MsrA is a bacterial peptide methionine sulfoxide reductase, an enzyme that repairs oxidized methionine. The site considered here combines a mostly helical stretch near its C-terminus with a neighboring patch rich in aromatic side chains.

Target sequence: MENLDHTAKLYDSLQKREDLAVATFAGGCFWCIEAPLEALDGVEAVVAGYAGGDELNPTYEQVSSGETDHREAVQVFYDPSQINYSTLLDTYWLQVDPTDKGGQFADRGGHYTTAIYYHSPEQKKAAEKSKKTLDESGRYTEPVVTEVLPFKNFYLAEEYHQDYYRKNVLHYENYKRGSGRAKHIAENEKFFSKK

The starting design was an 86-residue minibinder: SERLRRIAELYHRGELESDEVAELLDDYSDEEIREFIRHYVRFYYEAPELSPAYQHHGHTPPIPEEDPFETFMRHLREWRRRKRRR

Predicted complex (target, then binder):
Amino acid sequence: MENLDHTAKLYDSLQKREDLAVATFAGGCFWCIEAPLEALDGVEAVVAGYAGGDELNPTYEQVSSGETDHREAVQVFYDPSQINYSTLLDTYWLQVDPTDKGGQFADRGGHYTTAIYYHSPEQKKAAEKSKKTLDESGRYTEPVVTEVLPFKNFYLAEEYHQDYYRKNVLHYENYKRGSGRAKHIAENEKFFSKK
Amino acid sequence: SERLRRIAELYHRGELESDEVAELLDDYSDEEIREFIRHYVRFYYEAPELSPAYQHHGHTPPIPEEDPFETFMRHLREWRRRKRRR
């Protein structure tokens, strides 16, 4: 038996779990979206990958070149008896600049733009409501441009991308702070905690 | 030492992961771990192209004012706790 990709085996098993629901989010660098969602109680796993384009089985190199319509994205496998989709949305919105049409923070290109890929009419309704609430919140002076799209596809990213926030804590933390994402998250936490 | 420099290089290249570095440095003094951090910071600025983070993002931002030694020592203490429980 050839050595198998650990995350590919996990992903296959997670897709068979009838007790889990699935959410798909694009928010720029998938390292930075994976970490906060995986930290939530009731989330079983988060995997990093590529979503939304027409290209089959894209590689990192194809997506990062900007030649595909795929975004960097994560899939969240969660237990809906412990955590609901609205909580995932609230966490997601804290991480992103939803007014940015060209990327996220220091990461530029369409593959780093924001999107929510819904898996059901219930998810669509919740995502659209949360987007409208965010747009009306007064947090941003520009419109929220995050796309709410039907889920189409998801291709698992290469194993070295998975769980990067644990694999190299120094690079991950330096990048999150130095790119401006950490400051943005702190501003969101301050804004939305004040109500 | 040359060993600490090599560990920092491999870590920067993504050939060692944070838990592996913690295991390799577990018996080192705080001063020796600071030497590892100085090598890592030098690689970060002088050879960014060797890191997966640069290849992924196309750039590397400056290290913020927070001390990367403190970030690593937190990880090392957490790793030590996990090892004692097993």

All structures and binding outcomes here were computed, and none was checked by experiment. Each variant was built on the best design up to that point, called the working design, and every substitution was in the binder.

## Variant 1: P64A/H75R

P64A/H75R left the binder's predicted hold on the target about as it was. P64 had rested against target N174 and R177, whereas alanine made a backbone hydrogen bond to N174. R75 lay against target V169, as histidine had. The exchange seemed roughly even, and the starting design stayed.

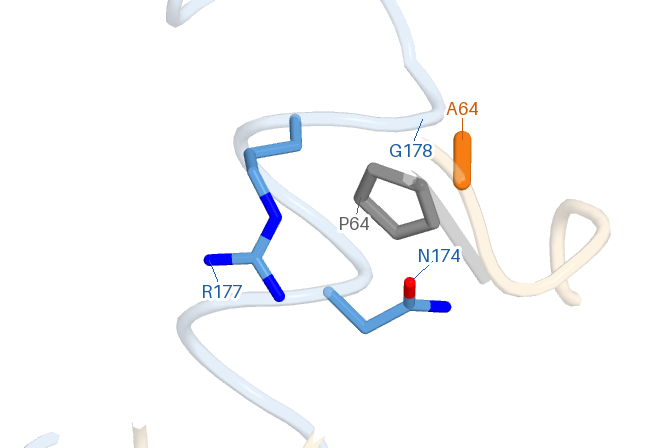
P64A beside target N174, R177 and G178, with the old side chain gray, the new one orange and target residues blue. In every panel, a dashed line is a polar contact in that particular model; some don't hold up in repeat predictions, and the text doesn't count them.

## Variant 2: Y11H

The binder bearing Y11H was predicted to stick better, and became the working design. Histidine kept the hydrogen bonds to target N168 but gave up tyrosine's contacts with V169 and L170. Binder F36 and I37 now met L170, so the smaller ring may have let these hydrophobic side chains close around the leucine.

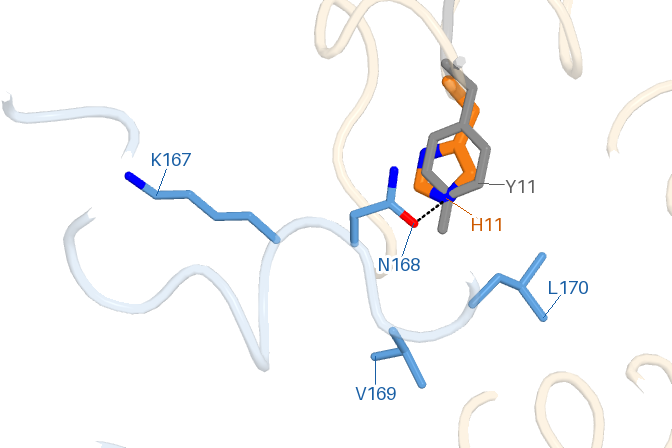
Y11H with target K167, N168, V169 and L170.

## Variant 3: I37M

I37M came out as probably far looser than the working design. Methionine still touched target L170, but binder Y44 and H57 lost hydrogen bonds to target N174 and Y112, respectively. A flexible chain may have supported the packing less well than branched isoleucine, though the contacts hardly explained so large a drop.

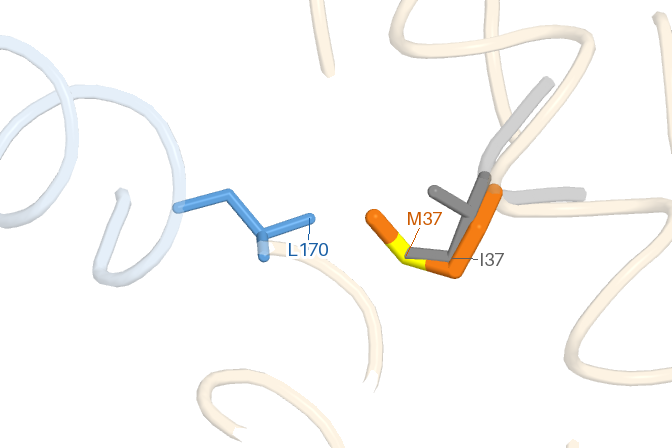
I37M next to target L170.

## Variant 4: E17W/P61V

Relative to the working design, E17W/P61V made the modelled interaction much weaker. E17 had lain against target K167, and P61 against target Y175 and G178. The variant could not be placed reliably, leaving no new contacts to interpret.

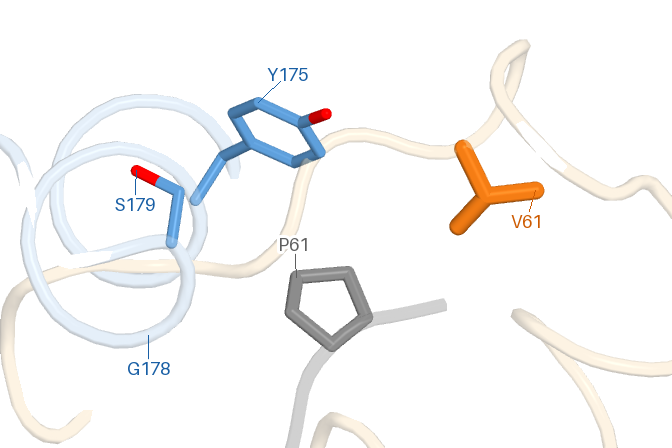
P61V laid onto the earlier design's pose, with target Y175, G178 and S179.

## Variant 5: E17I/S18G/P61Y

With E17I/S18G/P61Y, predicted binding dropped sharply. Besides the packing at positions 17 and 61, this put at stake S18's hydrogen bonds to the target backbone at K167 and V169. Glycine has no hydroxyl and tends to loosen helices, but without a trustworthy bound structure the cause stayed open.

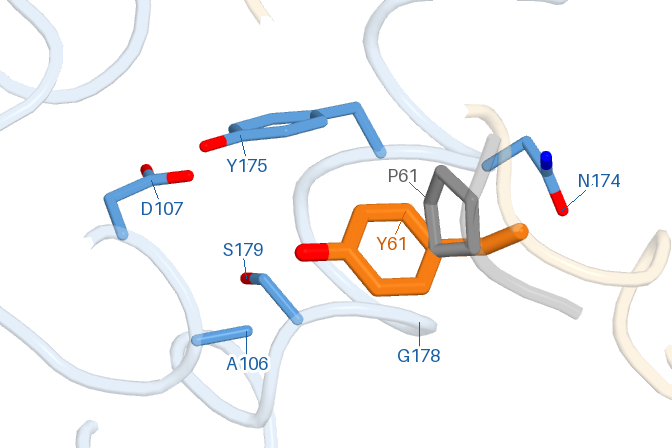
P61Y among target A106, Y175, G178 and S179.

## Variant 6: E17G/A53Y/T71D

The E17G/A53Y/T71D variant was computed to be a weaker binder than the working design. G17 only grazed target K167, while Y53 added target Y175 to alanine's contacts with W31 and H171. D71 replaced a hydrogen bond to target R177 with a salt bridge, but left L170 and brought a negative charge close to E173. Repulsion there may have contributed.

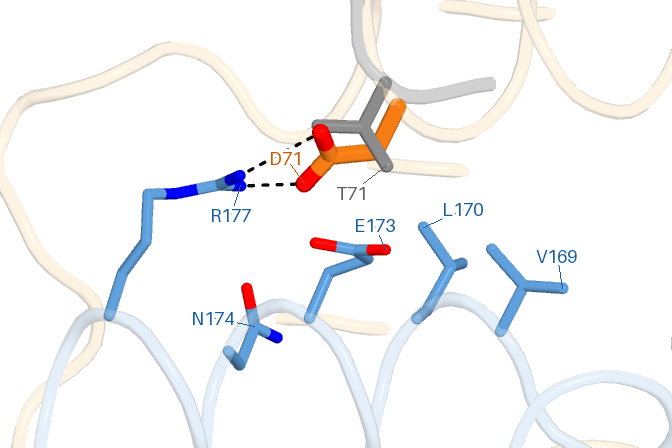
T71D with target L170, E173 and R177.

## Variant 7: E17R/S18L/P62Q

E17R/S18L/P62Q left the expected grip far looser, and no dependable pose emerged. Arginine put a positive charge where glutamate had met target K167, and leucine removed serine's hydrogen-bonding hydroxyl. Either could have hurt. P62 had only brushed target N174 and G178, although it may have stiffened its loop.

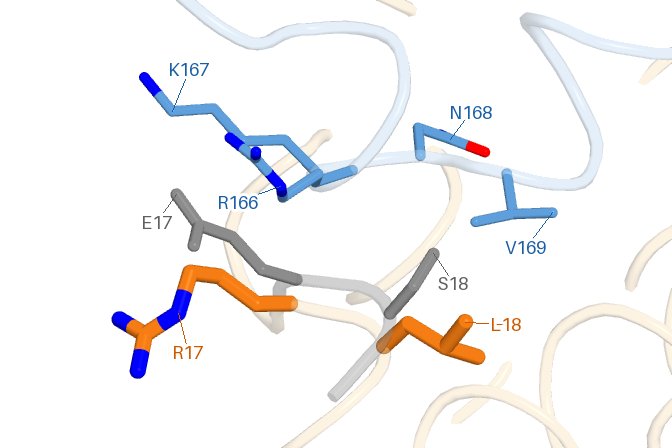
S18L and E17R laid onto the earlier design's pose, near target R166, K167, N168 and V169.

## Variant 8: E17D/F36H/H75Q

The binder carrying E17D/F36H/H75Q was predicted to stick much worse than the working design. The original residues had leaned on target K167, L170 and V169, respectively. A more polar ring at position 36 might have suited the leucine poorly, but the complex was too uncertain to tell.

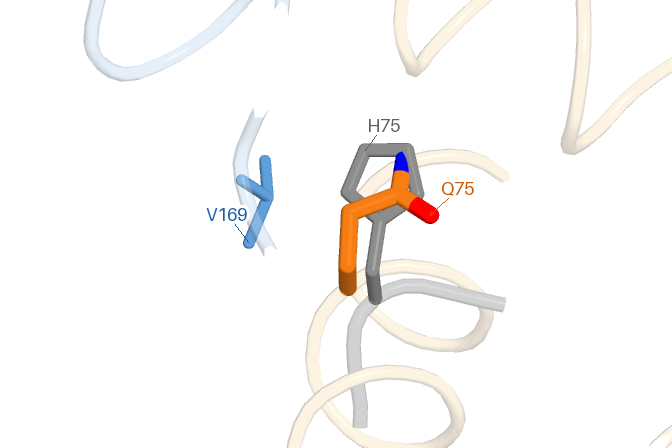
H75Q beside target V169.

## Variant 9: S18G/P62V

S18G/P62V was flagged as probably far looser, with no convincing placement on the target. It removed the serine side chain beside target K167 and V169, along with a proline at the interface's edge. Both changes give the backbone more freedom, which may have made the bound shape harder to hold.

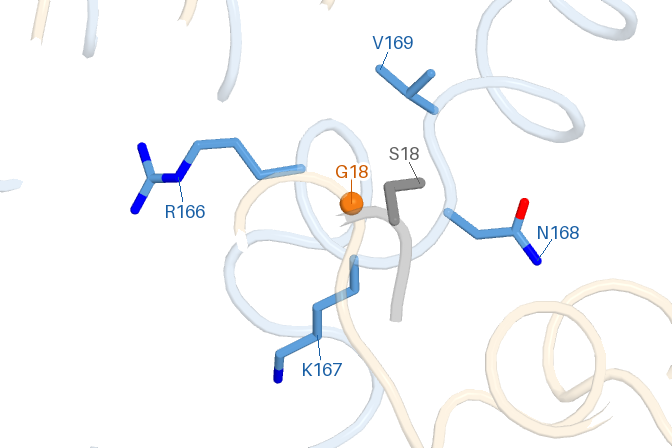
S18G with target R166, K167, N168 and V169.

## Variant 10: S18E/H59V

Compared with the working design, S18E/H59V made the predicted interaction far weaker. E18 kept most of serine's contacts but lost a hydrogen bond to the backbone of target K167. V59 gave up histidine's hydrogen bond to target D107 and scarcely reached Y175. Either polar loss could have mattered.

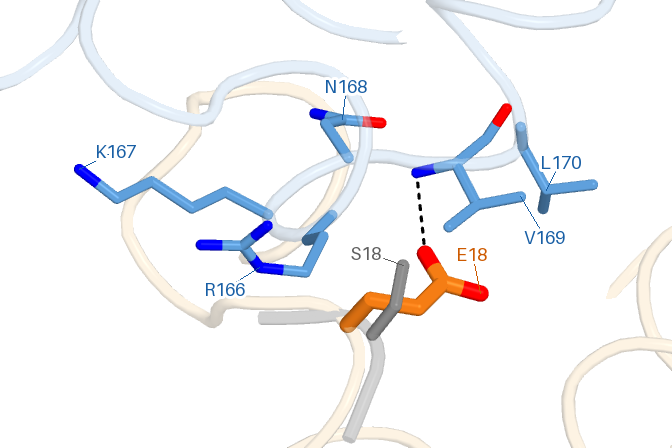
S18E near target K167, N168 and V169.

## Variant 11: E17Q/F36Y/P61A

Given E17Q/F36Y/P61A, modelled binding fell steeply. Q17 still met target K167, and A61 still met target Y175 and G178. However, Y36 nearly lost touch with target L170, and binder F72 stopped packing against it. Poorer burial of that leucine was one possible cause.

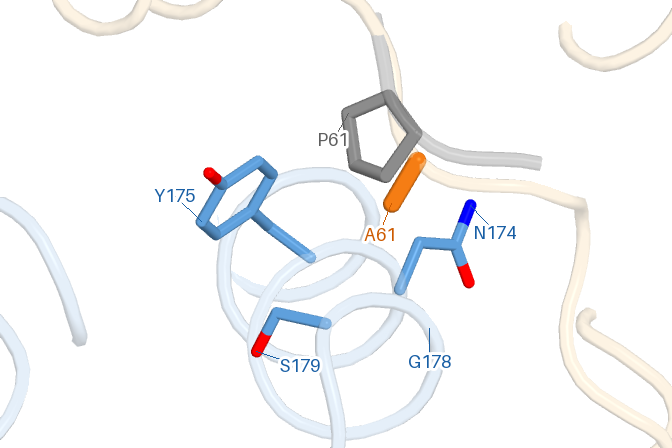
P61A with target N174, Y175, G178 and S179.

## Variant 12: T71E

Set against the working design, the T71E variant was a weaker predicted binder. Like aspartate earlier, glutamate formed a salt bridge with target R177, lost threonine's packing on L170 and sat close to E173. This single substitution suggested that the bridge could not pay for lost packing and a neighboring like charge.

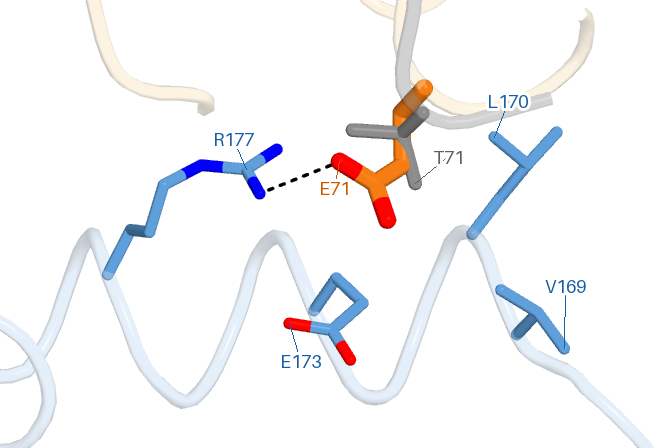
T71E with target V169, L170, E173 and R177.

## Variant 13: H57Y/I63N

H57Y/I63N greatly loosened the computed hold. H57 had nestled against target C29, W31 and Y175 while hydrogen bonding to D107 and Y112. The binder shifted, with tyrosine meeting target W31, Y60, H161 and Y164, and N63 lost isoleucine's contact with target N174. The larger ring may not have fitted histidine's niche.

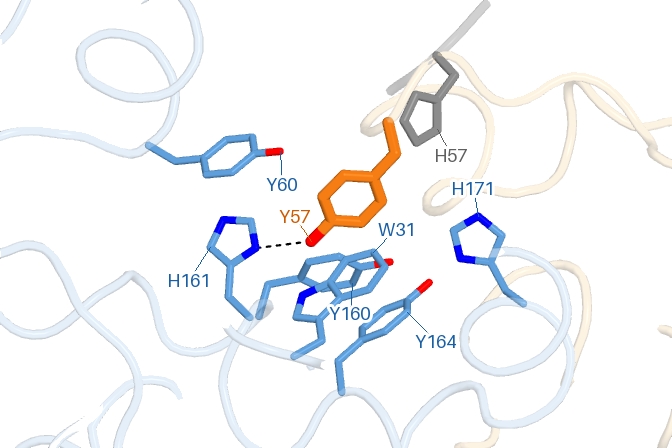
H57Y with the old binder laid onto the new pose, showing target W31, Y60, H161 and Y164.

## Variant 14: L16M/H57N

The binder with L16M/H57N was expected to stick less well than the working design. L16 had only skimmed target K167, and methionine found no lasting partner. N57 traded all of histidine's contacts for a hydrogen bond to target Y60, which seemed the likelier source of the loss.

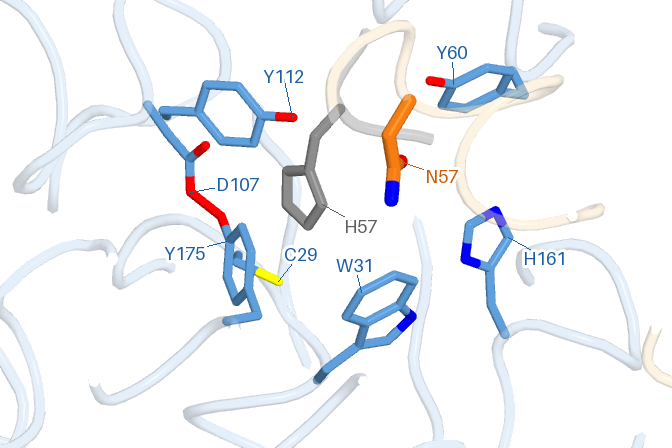
H57N among target C29, W31, Y60, D107, Y112 and Y175.

## Variant 15: G58K/D67E

G58K/D67E registered as probably tighter, and both substitutions were carried forward. Neither original residue had steadily touched the target, nor did K58. E67, a carbon longer than aspartate, formed a salt bridge with target R177 as binder E66 lost its own. Position 67 may have offered better geometry, although its effect was not separated from that of G58K.

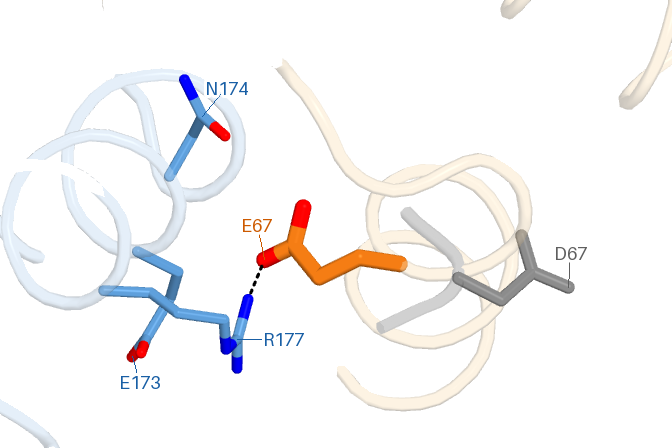
D67E with target E173, N174 and R177.

## Variant 16: Y40F/P61F/P68A

Relative to the updated working design, Y40F/P61F/P68A strengthened the predicted interaction, and all three were kept. F40 lost tyrosine's hydrogen bond to target N168 but packed against H171 as well as L170. F61 retained proline's contacts with target Y175 and G178 and extended to A106 and S179. A68, like proline, hardly reached target L170. Broader nonpolar packing plausibly helped, though no substitution was tested alone.

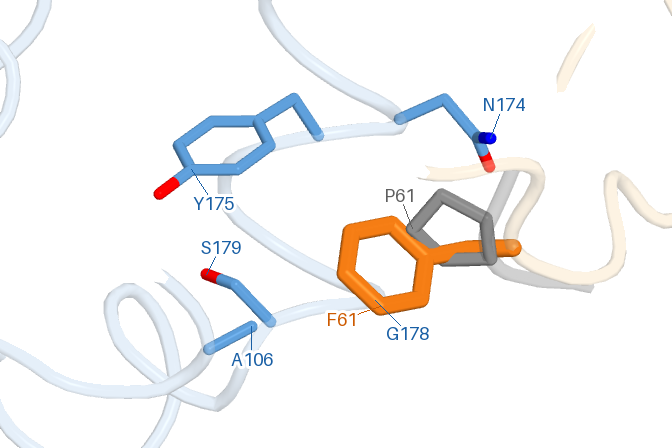
P61F with target A106, Y175, G178 and S179.

## Variant 17: F40W/P52Y

With F40W/P52Y, predicted binding stayed about level, and the working design was unchanged. W40 covered target L170 and H171 as phenylalanine had, and Y52 took over proline's contact with target Y160. The larger rings found no new partners.

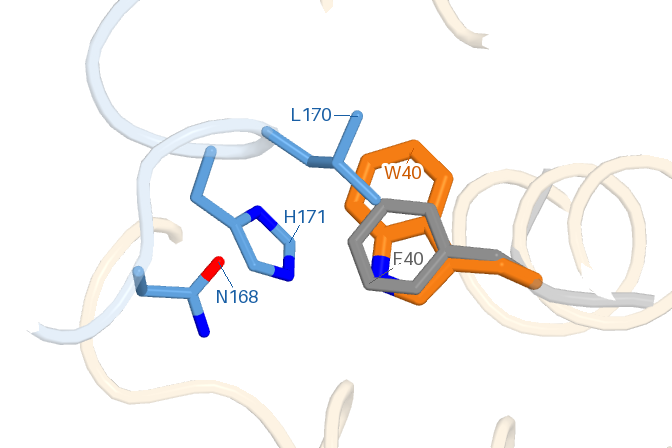
F40W beside target N168, L170 and H171.

## Variant 18: E49H

The E49H variant was modelled as roughly equivalent to the working design and was not adopted. Neither side chain at this loop position made sustained contact with the target, which probably explained the indifference.

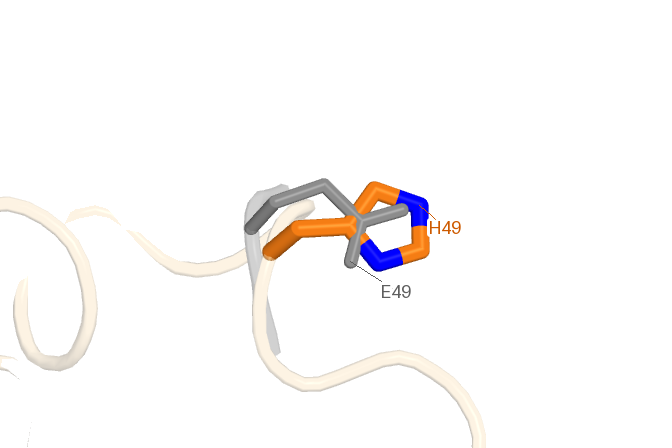
E49H, with no target residue close enough to draw.

## What the predictions favored

The best design carried Y11H/Y40F/G58K/P61F/D67E/P68A. It had a confidently modelled interface and was predicted to bind far better than the start.

Final sequence: SERLRRIAELHHRGELESDEVAELLDDYSDEEIREFIRHFVRFYYEAPELSPAYQHHKHTFPIPEEEAFETFMRHLREWRRRKRRR

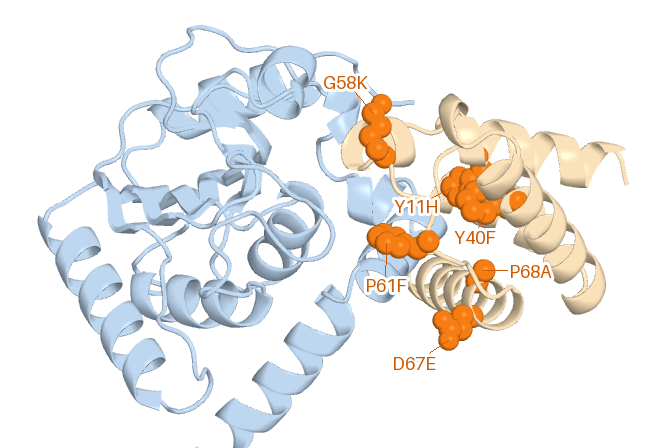
The final complex, with the target pale blue, the binder pale orange and side chains that differ from the start as orange spheres.

At the aromatic patch, the predictions favored histidines that could both pack and hydrogen bond. Binder H56, never varied, lay against target F30, W31, Y60 and H161 and bonded to E72, while binder H57 and H59 bonded to target D107. Variants replacing either of those two fared worse, though each carried another substitution. Nearby, the best design spread a phenylalanine at position 61 across target A106, Y175, G178 and S179.

Along the target's helical stretch, the preferred binder offered polar H11 to N168 and small, hydroxyl-bearing S18 to the backbone of K167 and V169. Its hydrophobic I37 and F40 covered target L170, and its E67 paired with target R177.

The clearest things to avoid were methionine at binder position 37 and an acid at position 71, beside target E173. Every variant altering binder E17, S18, F36 or P62 also lost predicted affinity, always alongside other substitutions, so the predictions favored keeping these residues without showing that each was essential.